The target is a bacterial DUF4160 domain-containing protein.

Target sequence: MFSSFDGVRIYIYPRDHNPAHFHAYYAEYEALINSRTLEIMVGELPGKQLKRVLKWAGLVQNELLDEFIRLQQL

Starting antibody Fv, with each chain numbered sequentially: VH: EVQLVESGGGLVQPGGSLRLSCAASGFTFSKRAMHWVRQATGKGLEWVSGISFSGRASYPDSVKGRFTISRENAKNSLYLQMNSLRAGDTAVYYCARVWIGSSESDSSFDVWGQGTTVTVSS VL: DIQMTQSPSTLSASVGDRVTITCRASQSIDDFLAWYQQKPGKAPKLLIYKASTLFSGVPSRFSGSGSGTEFTLTISSLQPDDFATYYCKQYYDSHTFGQGTKVEIK

The two are predicted to dock like this:
């Protein structure tokens, strides 16, 4: 788990596909979010949680990218 | 062409069960969250259930415990199992696809099926 | 739960009129609001998302505005094809539709 806040859980996995992305989970919702563009690639989140995640992701974008890259290199 | 086609509606007695199906085509179904929305005759729209691309389901209190949403990604199909049906469940049931924009993403429904009618009557 | 209240319930207008429909949320939903158009016997169609962003292929006479608790759908010059019922939907927390506004052409 990369981060957790307000019922949201953020994961970055090894051996995951390009482009660089993170997984966001909230209750029954899940989304894959592009770490470079901060756009949803797959899935959805409720508007409240999406706003919170994107604000947080903008503050830590470089860390998200770095961790994805690190994890793909095993 | 993107298309959603619902089926499985019909007449059922109170307490009965029905299974609705939604056949998807023209897009990568396995990457899209899907929802069911219903509309009683002469009434507004009501959200009934949602399912993530990997199968995580959500429900409002009005149907929780009675309805089960599911999907078969290999068959491009969405389902709604409806149990313990009540007269208040009488409606047209639509399946809907969640939109994914290139610059903004949200839980808006960009493609809807034609609907299938469920009638719960003695 | 977030309640969505539309007004008016029904309005009658002539071709060429400017039509305004309002939608009020019981609590702030920021800009997580969509507008849908539904014609009799048909499924809804998405018009506007994020309160003010026009969905692809929707005529430019449609526009949306608002944030927080108050939202407006405007049709700048009503056309015969715009006879329909219009619904707002919040997606800030779960999904809740307004009760609908029926636009009738005189």
């Amino acid at each position: 788990m990369f981060s957790s806040f307000d019922g949201v859980r953020i994961y970055i996995y090894p051996r995951d596909h390009n482009p660089a992305h993170f997984h966001a989970y909230y209750a029954e919702y899940e989304a894959l979010i592009n770490s470079r563009t901060l756009e949803i690639m797959v899935g959805e989140l409720p508007g409240k949680q999406l706003k919170r995640v994107l604000k947080w992701a903008g503050l830590v974008q470089n860390e998200l990218l770095d961790e994805f890259i690190r994890l793909q290199q095993l | 062409e993107v298309q959603l086609v619902e089926s499985g509606g019909g007449l059922v007695q109170p307490g009965g069960s029905l299974r609705l199906s939604c056949a998807a085509s023209g897009f990568t179904f396995s990457k899209r969250a899907m929802h069911w929305v219903r509309q009683a005759t002469g009434k507004g729209l009501e959200w009934v259930s949602g399912i993530s691309f990997s199968g995580r389901a959500s429900y409002p209190d009005s149907v929780k415990g009675r309805f089960t949403i599911s999907r078969e990604n290999a068959k491009n199909s969405l389902y709604l199992q409806m149990n313990s049906l009540r007269a208040g469940d009488t409606a047209v049931y639509y399946c809907a696809r969640v939109w994914i924009g290139s610059s903004e993403s949200d839980s808006s429904f960009d493609v809807w099926g034609q609907g299938t009618t469920v009638t719960v009557s003695s | 739960d977030i309640q969505m209240t539309q007004s008016p319930s029904t309005l009658s207008a002539s071709v060429g009129d400017r039509v305004t429909i309002t939608c009020r949320a019981s609590q702030s939903i920021d800009d997580f609001l969509a507008w849908y158009q539904q014609k009799p016997g048909k499924a809804p169609k998405l018009l506007i998302y994020k309160a003010s962003t026009l969905f692809s292929g929707v005529p430019s006479r449609f526009s949306g505005s608002g944030s927080g608790t108050e939202f407006t759908l405007t049709i700048s010059s009503l056309q015969p094809d715009d006879f329909a019922t219009y619904y707002c939907k919040q997606y800030y927390d779960s999904h809740t539709f307004g009760q609908g506004t029926k636009v009738e052409i005189k």

All structures and binding effects here are computed, not measured, and may be mistaken.

Q: Heavy-chain D106, in CDR-H3, has no steady contact with the target. Is the mutant with D to N at position 106 worse at binding than the starting design?

A: No, it is predicted to be far better. N106 settles against target I40, E44, L45 and L50 and hydrogen-bonds to the L45 backbone, while heavy-chain S105 leaves target I40. A neutral amide probably suits this spot because it can donate a hydrogen bond without bringing negative charge near E44. This mutant becomes the working design.

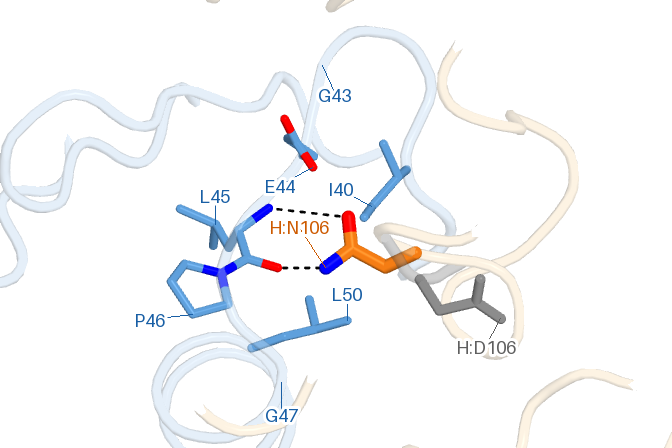
Heavy-chain D to N at position 106, with the old side chain gray, the new one orange and target residues, including I40, E44, L45 and L50, blue. The close-ups each come from a single predicted structure, whose polar contacts are dashed; the text follows the consensus of the predictions, so the two can differ.

Q: In CDR-H2, heavy-chain S52 hydrogen-bonds to target E30, and A57 grazes target E28. Which binds more strongly, the working design or a mutant with S to T at position 52 and A to G at position 57?

A: The working design, by prediction, so it stays. T52 keeps the hydrogen bond and also touches target Y29, and G57 remains marginal, but heavy-chain S107 loses its bond to the target L45 backbone. Threonine's branching or glycine's flexibility may unsettle the loop, though neither is tested alone.

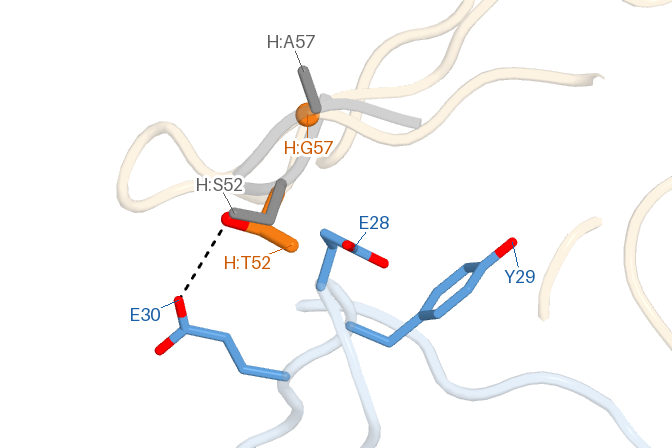
Heavy-chain S to T at position 52 and A to G at position 57, beside target E28, Y29 and E30.

Q: Heavy-chain S58, in CDR-H2, only brushes target E28 and Y29. Would S to R at position 58 make the antibody bind less well?

A: No, it is expected to bind better. R58 lies against E28 and Y29 and forms a salt bridge with target E44. A long, positive side chain seems well matched to this acidic patch. The mutation is carried forward.

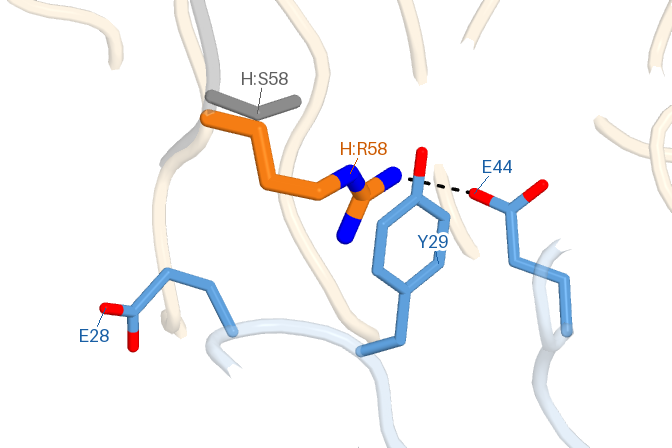
Heavy-chain S to R at position 58, with target E28, Y29 and E44.

Q: Heavy-chain R32, in CDR-H1, makes no lasting target contact, while S107, in CDR-H3, hydrogen-bonds to target E44. With R to Y at position 32 and S to G at position 107, does binding match, exceed or fall short of the working design's?

A: Predicted binding exceeds it by a wide margin. Y32 has no steady contact either, and G107 gives up the hydrogen bond. However, heavy-chain K31 now rests on target V42 and bonds backbone to backbone with target G43, and heavy-chain G101 bonds likewise with target I40. The loops may be seating better, but the credit cannot be divided between the mutations. Both join the working design.

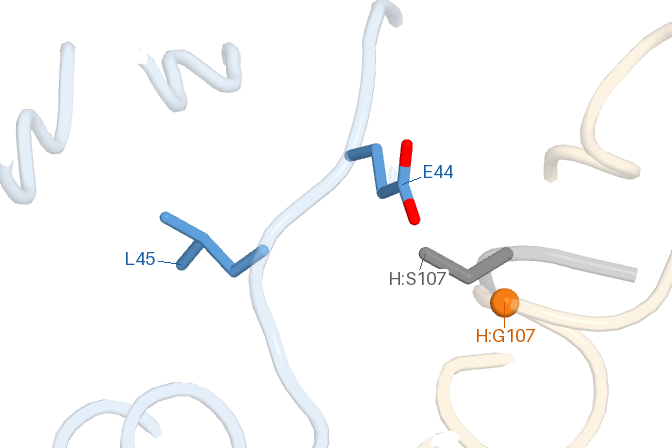
Heavy-chain S to G at position 107, near target E44 and L45.

Q: Heavy-chain S30, in CDR-H1, makes only glancing contact with target V42. What does S to L at position 30 do to predicted binding?

A: Nothing. L30 hardly reaches V42 either, so the added hydrophobic bulk apparently finds little to cover. The working design is unchanged.

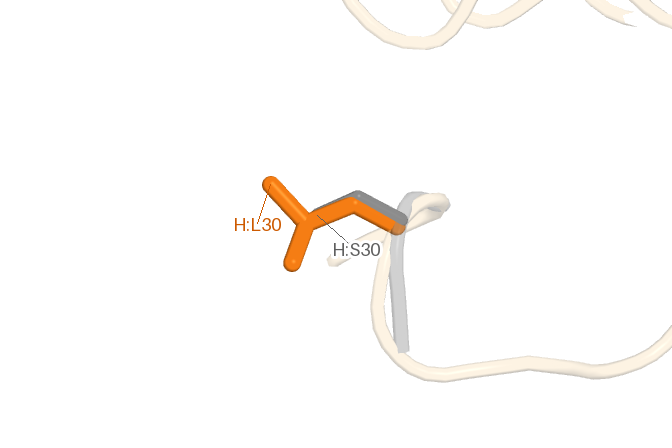
Heavy-chain S to L at position 30, with no target residue near enough to draw.

Q: Heavy-chain I100, in CDR-H3, rests against target I40. Is the mutant with I to M at position 100 a poorer binder than the working design?

A: Yes, it is computed to be poorer, and I100 stays. M100 spreads over target I40, M41 and V42, so the contacts do not explain the decline. Perhaps the stiffer, branched isoleucine holds the loop in place better against this strand.

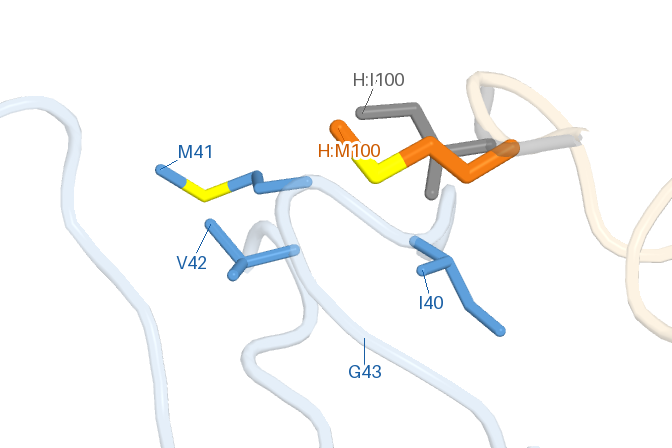
Heavy-chain I to M at position 100, alongside target I40, M41, V42 and G43.

Q: Light-chain Y92, in CDR-L3, leans on target K48 and makes backbone-to-backbone hydrogen bonds with target G47 and K48. How does Y to F at position 92 rank against the working design?

A: They look equivalent in the prediction. F92 keeps the same contacts at the start of this target helix, which suggests the hydroxyl is dispensable. Y92 is kept.

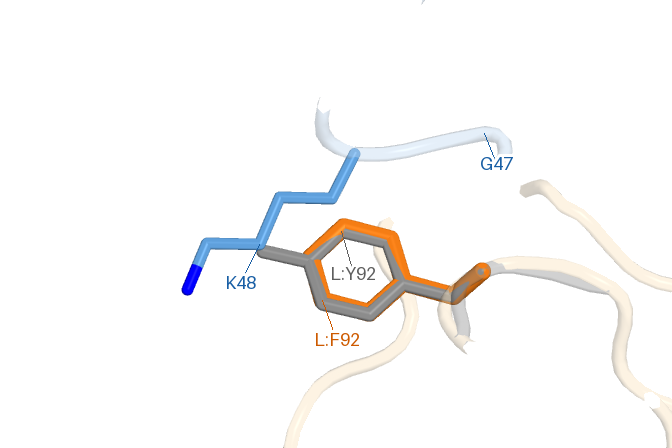
Light-chain Y to F at position 92, next to target G47 and K48.

Q: Would light-chain Y to M at position 92, replacing the ring that lies on target K48, weaken binding?

A: No, the mutant is expected to bind about as well. M92 still touches K48 and keeps the backbone bonds to target G47 and K48. Those bonds need no particular side chain, which likely explains the tolerance. Again Y92 stays.

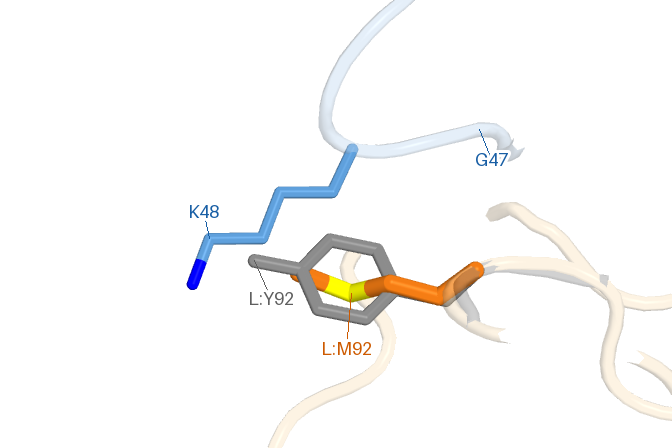
Light-chain Y to M at position 92, next to target G47 and K48.

Q: In the working design, heavy-chain N106 sits against target I40 and hydrogen-bonds to the backbone of target G43 and L45. Does N to K at position 106 retain, exceed or fall short of that design's binding?

A: It falls far short in the prediction and is dropped. K106 holds no steady target contact. Although target E44 is nearby, lysine is probably too long, and its charge too costly to bury, to take the amide's place.

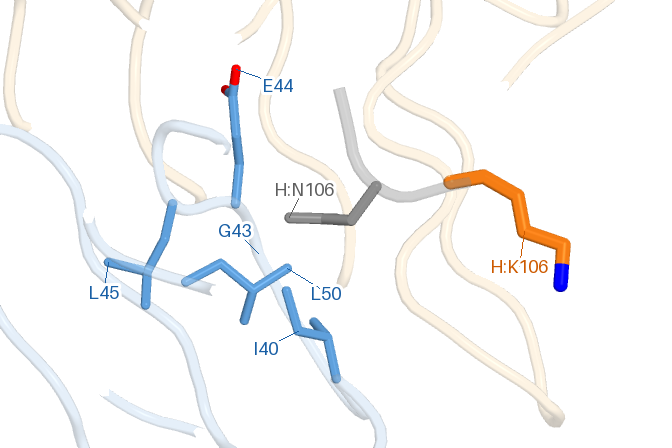
Heavy-chain N to K at position 106, with target I40, G43, E44, L45 and L50.

Q: Light-chain D93, in CDR-L3, just skims target P46. What verdict describes the predicted effect of D to E at position 93?

A: None. The longer E93 reaches target K48 and forms a salt bridge, but such a pair may gain little if water competes for the charges. The mutation is not adopted.

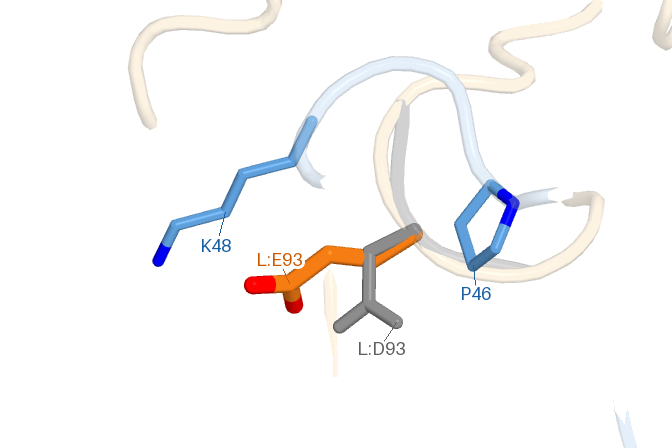
Light-chain D to E at position 93, near target P46 and K48.

Q: Heavy-chain N to L at position 106 replaces the amide that bonds to the target G43 and L45 backbone with a nonpolar group of similar size. Is this mutant worse at binding than the working design?

A: Yes, it is predicted to be far worse, so N106 remains. L106 fits against target I40, E44, L45 and L50 but cannot make those bonds, and light-chain H95 loses its hydrogen bond to target E44. With aspartate, lysine and leucine all faring badly, the site appears to need a compact, neutral hydrogen-bond donor.

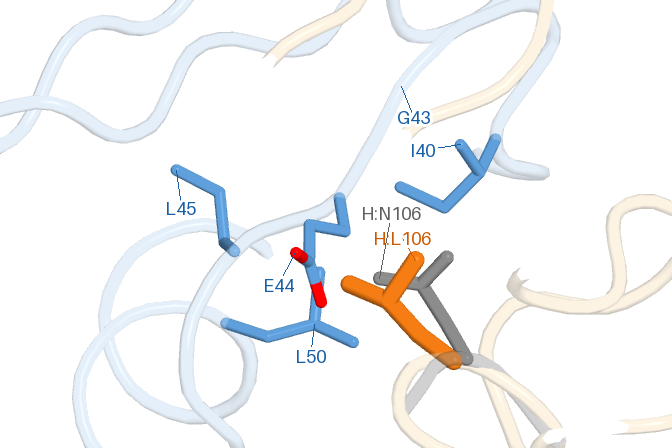
Heavy-chain N to L at position 106, among target I40, G43, E44, L45 and L50.

Q: Light-chain F32, in CDR-L1, covers target G47 and K51, while S94, in CDR-L3, grazes target Y29 and P46. Which is the stronger binder, the working design or a mutant with F to L at position 32 and S to W at position 94?

A: The working design is predicted to be much stronger, and it stands. L32 still meets G47 and K51, W94 only brushes target E28 and Y29, and light-chain D31 even gains a salt bridge to target K51. These contacts leave the drop unexplained. Losing a flat ring against the helix, adding a bulky tryptophan, or both could be responsible.

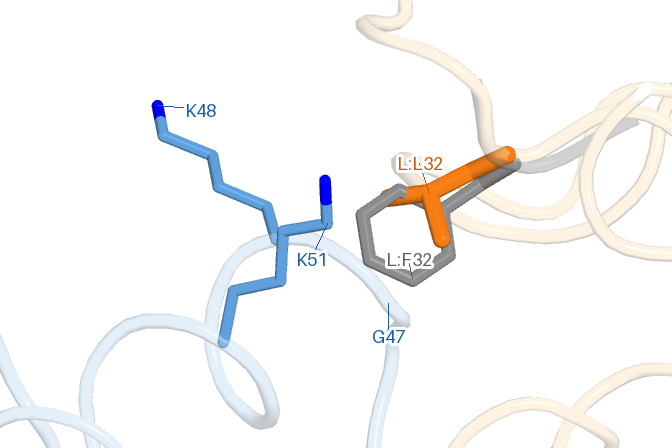
Light-chain F to L at position 32, facing target G47, K48 and K51.

Q: Heavy-chain S103, in CDR-H3, lies at the fringe of target I40, L50 and L54. Would the mutant with S to W at position 103 bind less well than the working design?

A: No, its computed binding is about the same. W103 presses onto that hydrophobic patch, but the cost of accommodating the large ring may cancel the benefit. S103 is kept.

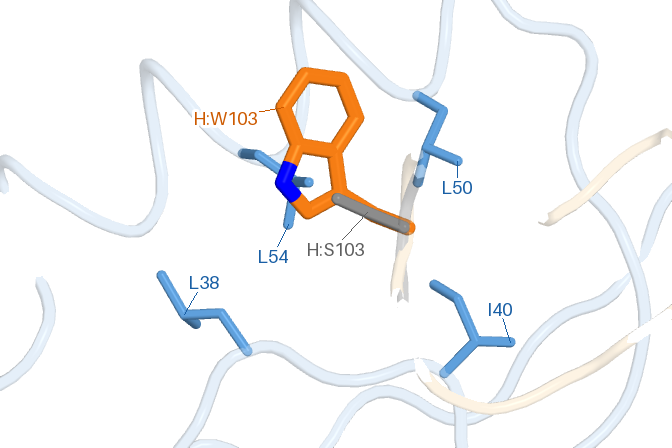
Heavy-chain S to W at position 103, with target L38, I40, L50 and L54.

Q: Heavy-chain S30 is scarcely in contact with target V42. Does S to M at position 30 preserve, raise or lower binding?

A: It is predicted to preserve it. Like leucine, M30 only grazes V42, so this position seems too peripheral for either to help. The serine stays.

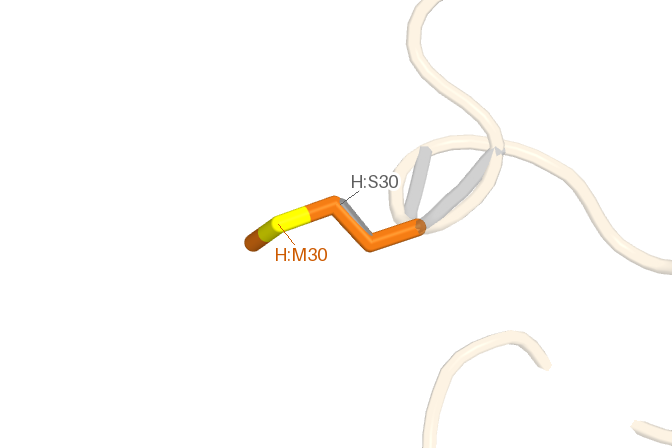
Heavy-chain S to M at position 30, with no target residue within drawing range.

Q: Light-chain H95, in CDR-L3, hydrogen-bonds to target E44. How does H to P at position 95 leave predicted binding?

A: Unchanged. P95 makes no steady target contact, but the lost bond may be redundant, since heavy-chain H35 and R58 also engage E44 in the working design. H95 is retained.

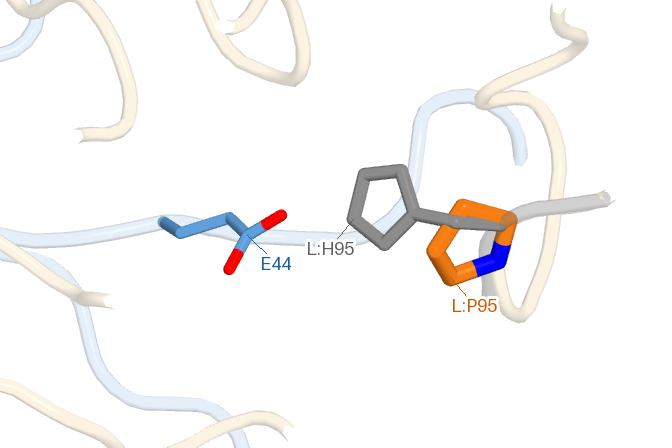
Light-chain H to P at position 95, near target E44.

The best design overall carries four heavy-chain mutations: R to Y at position 32, S to R at position 58, D to N at position 106 and S to G at position 107. It is predicted to bind far better than the starting antibody, with a confidently modelled interface.

Its sequence: VH: EVQLVESGGGLVQPGGSLRLSCAASGFTFSKYAMHWVRQATGKGLEWVSGISFSGRARYPDSVKGRFTISRENAKNSLYLQMNSLRAGDTAVYYCARVWIGSSESNGSFDVWGQGTTVTVSS VL: DIQMTQSPSTLSASVGDRVTITCRASQSIDDFLAWYQQKPGKAPKLLIYKASTLFSGVPSRFSGSGSGTEFTLTISSLQPDDFATYYCKQYYDSHTFGQGTKVEIK

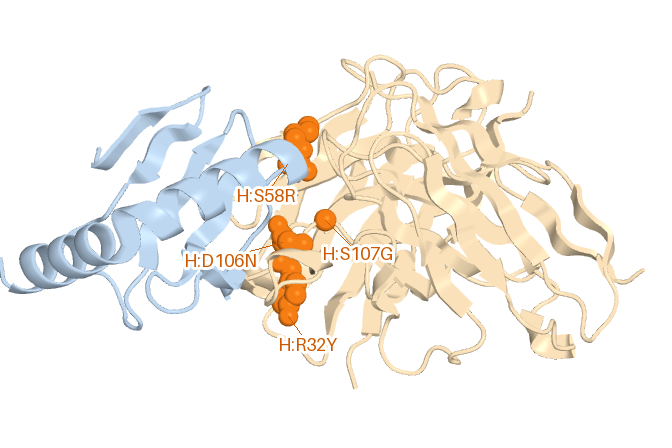
The final complex, with the target pale blue, the antibody pale orange and side chains that differ from the start as orange spheres.

Against this target, the predictions favor a binder that grips the stretch from I40 to K48, much of it through the backbone. The clearest preferences are in the heavy chain: neutral asparagine at 106 to bond with target G43 and L45, arginine at 58 to reach target E44, isoleucine over methionine at 100, and Y32 together with G107.

Other modelled contacts are worth preserving, though most are not tested individually. Heavy-chain H35 bonds to target E44, S52, S54 and R56 offer hydroxyls and positive charge to target E30, and the F53 ring covers target L32 and V42. Light-chain F32 and D30 meet target K51 with a ring and a negative charge, while the backbone of light-chain Y91 and Y92 holds the start of that helix, with phenylalanine or methionine serving equally at 92.

The predictions disfavor aspartate, lysine or leucine at heavy-chain 106, heavy-chain T52 with G57, and light-chain L32 with W94. Extra bulk at heavy-chain 30 or 103 and a salt bridge from light-chain 93 bring no predicted gain, so an added contact is not by itself a reason to keep a mutation.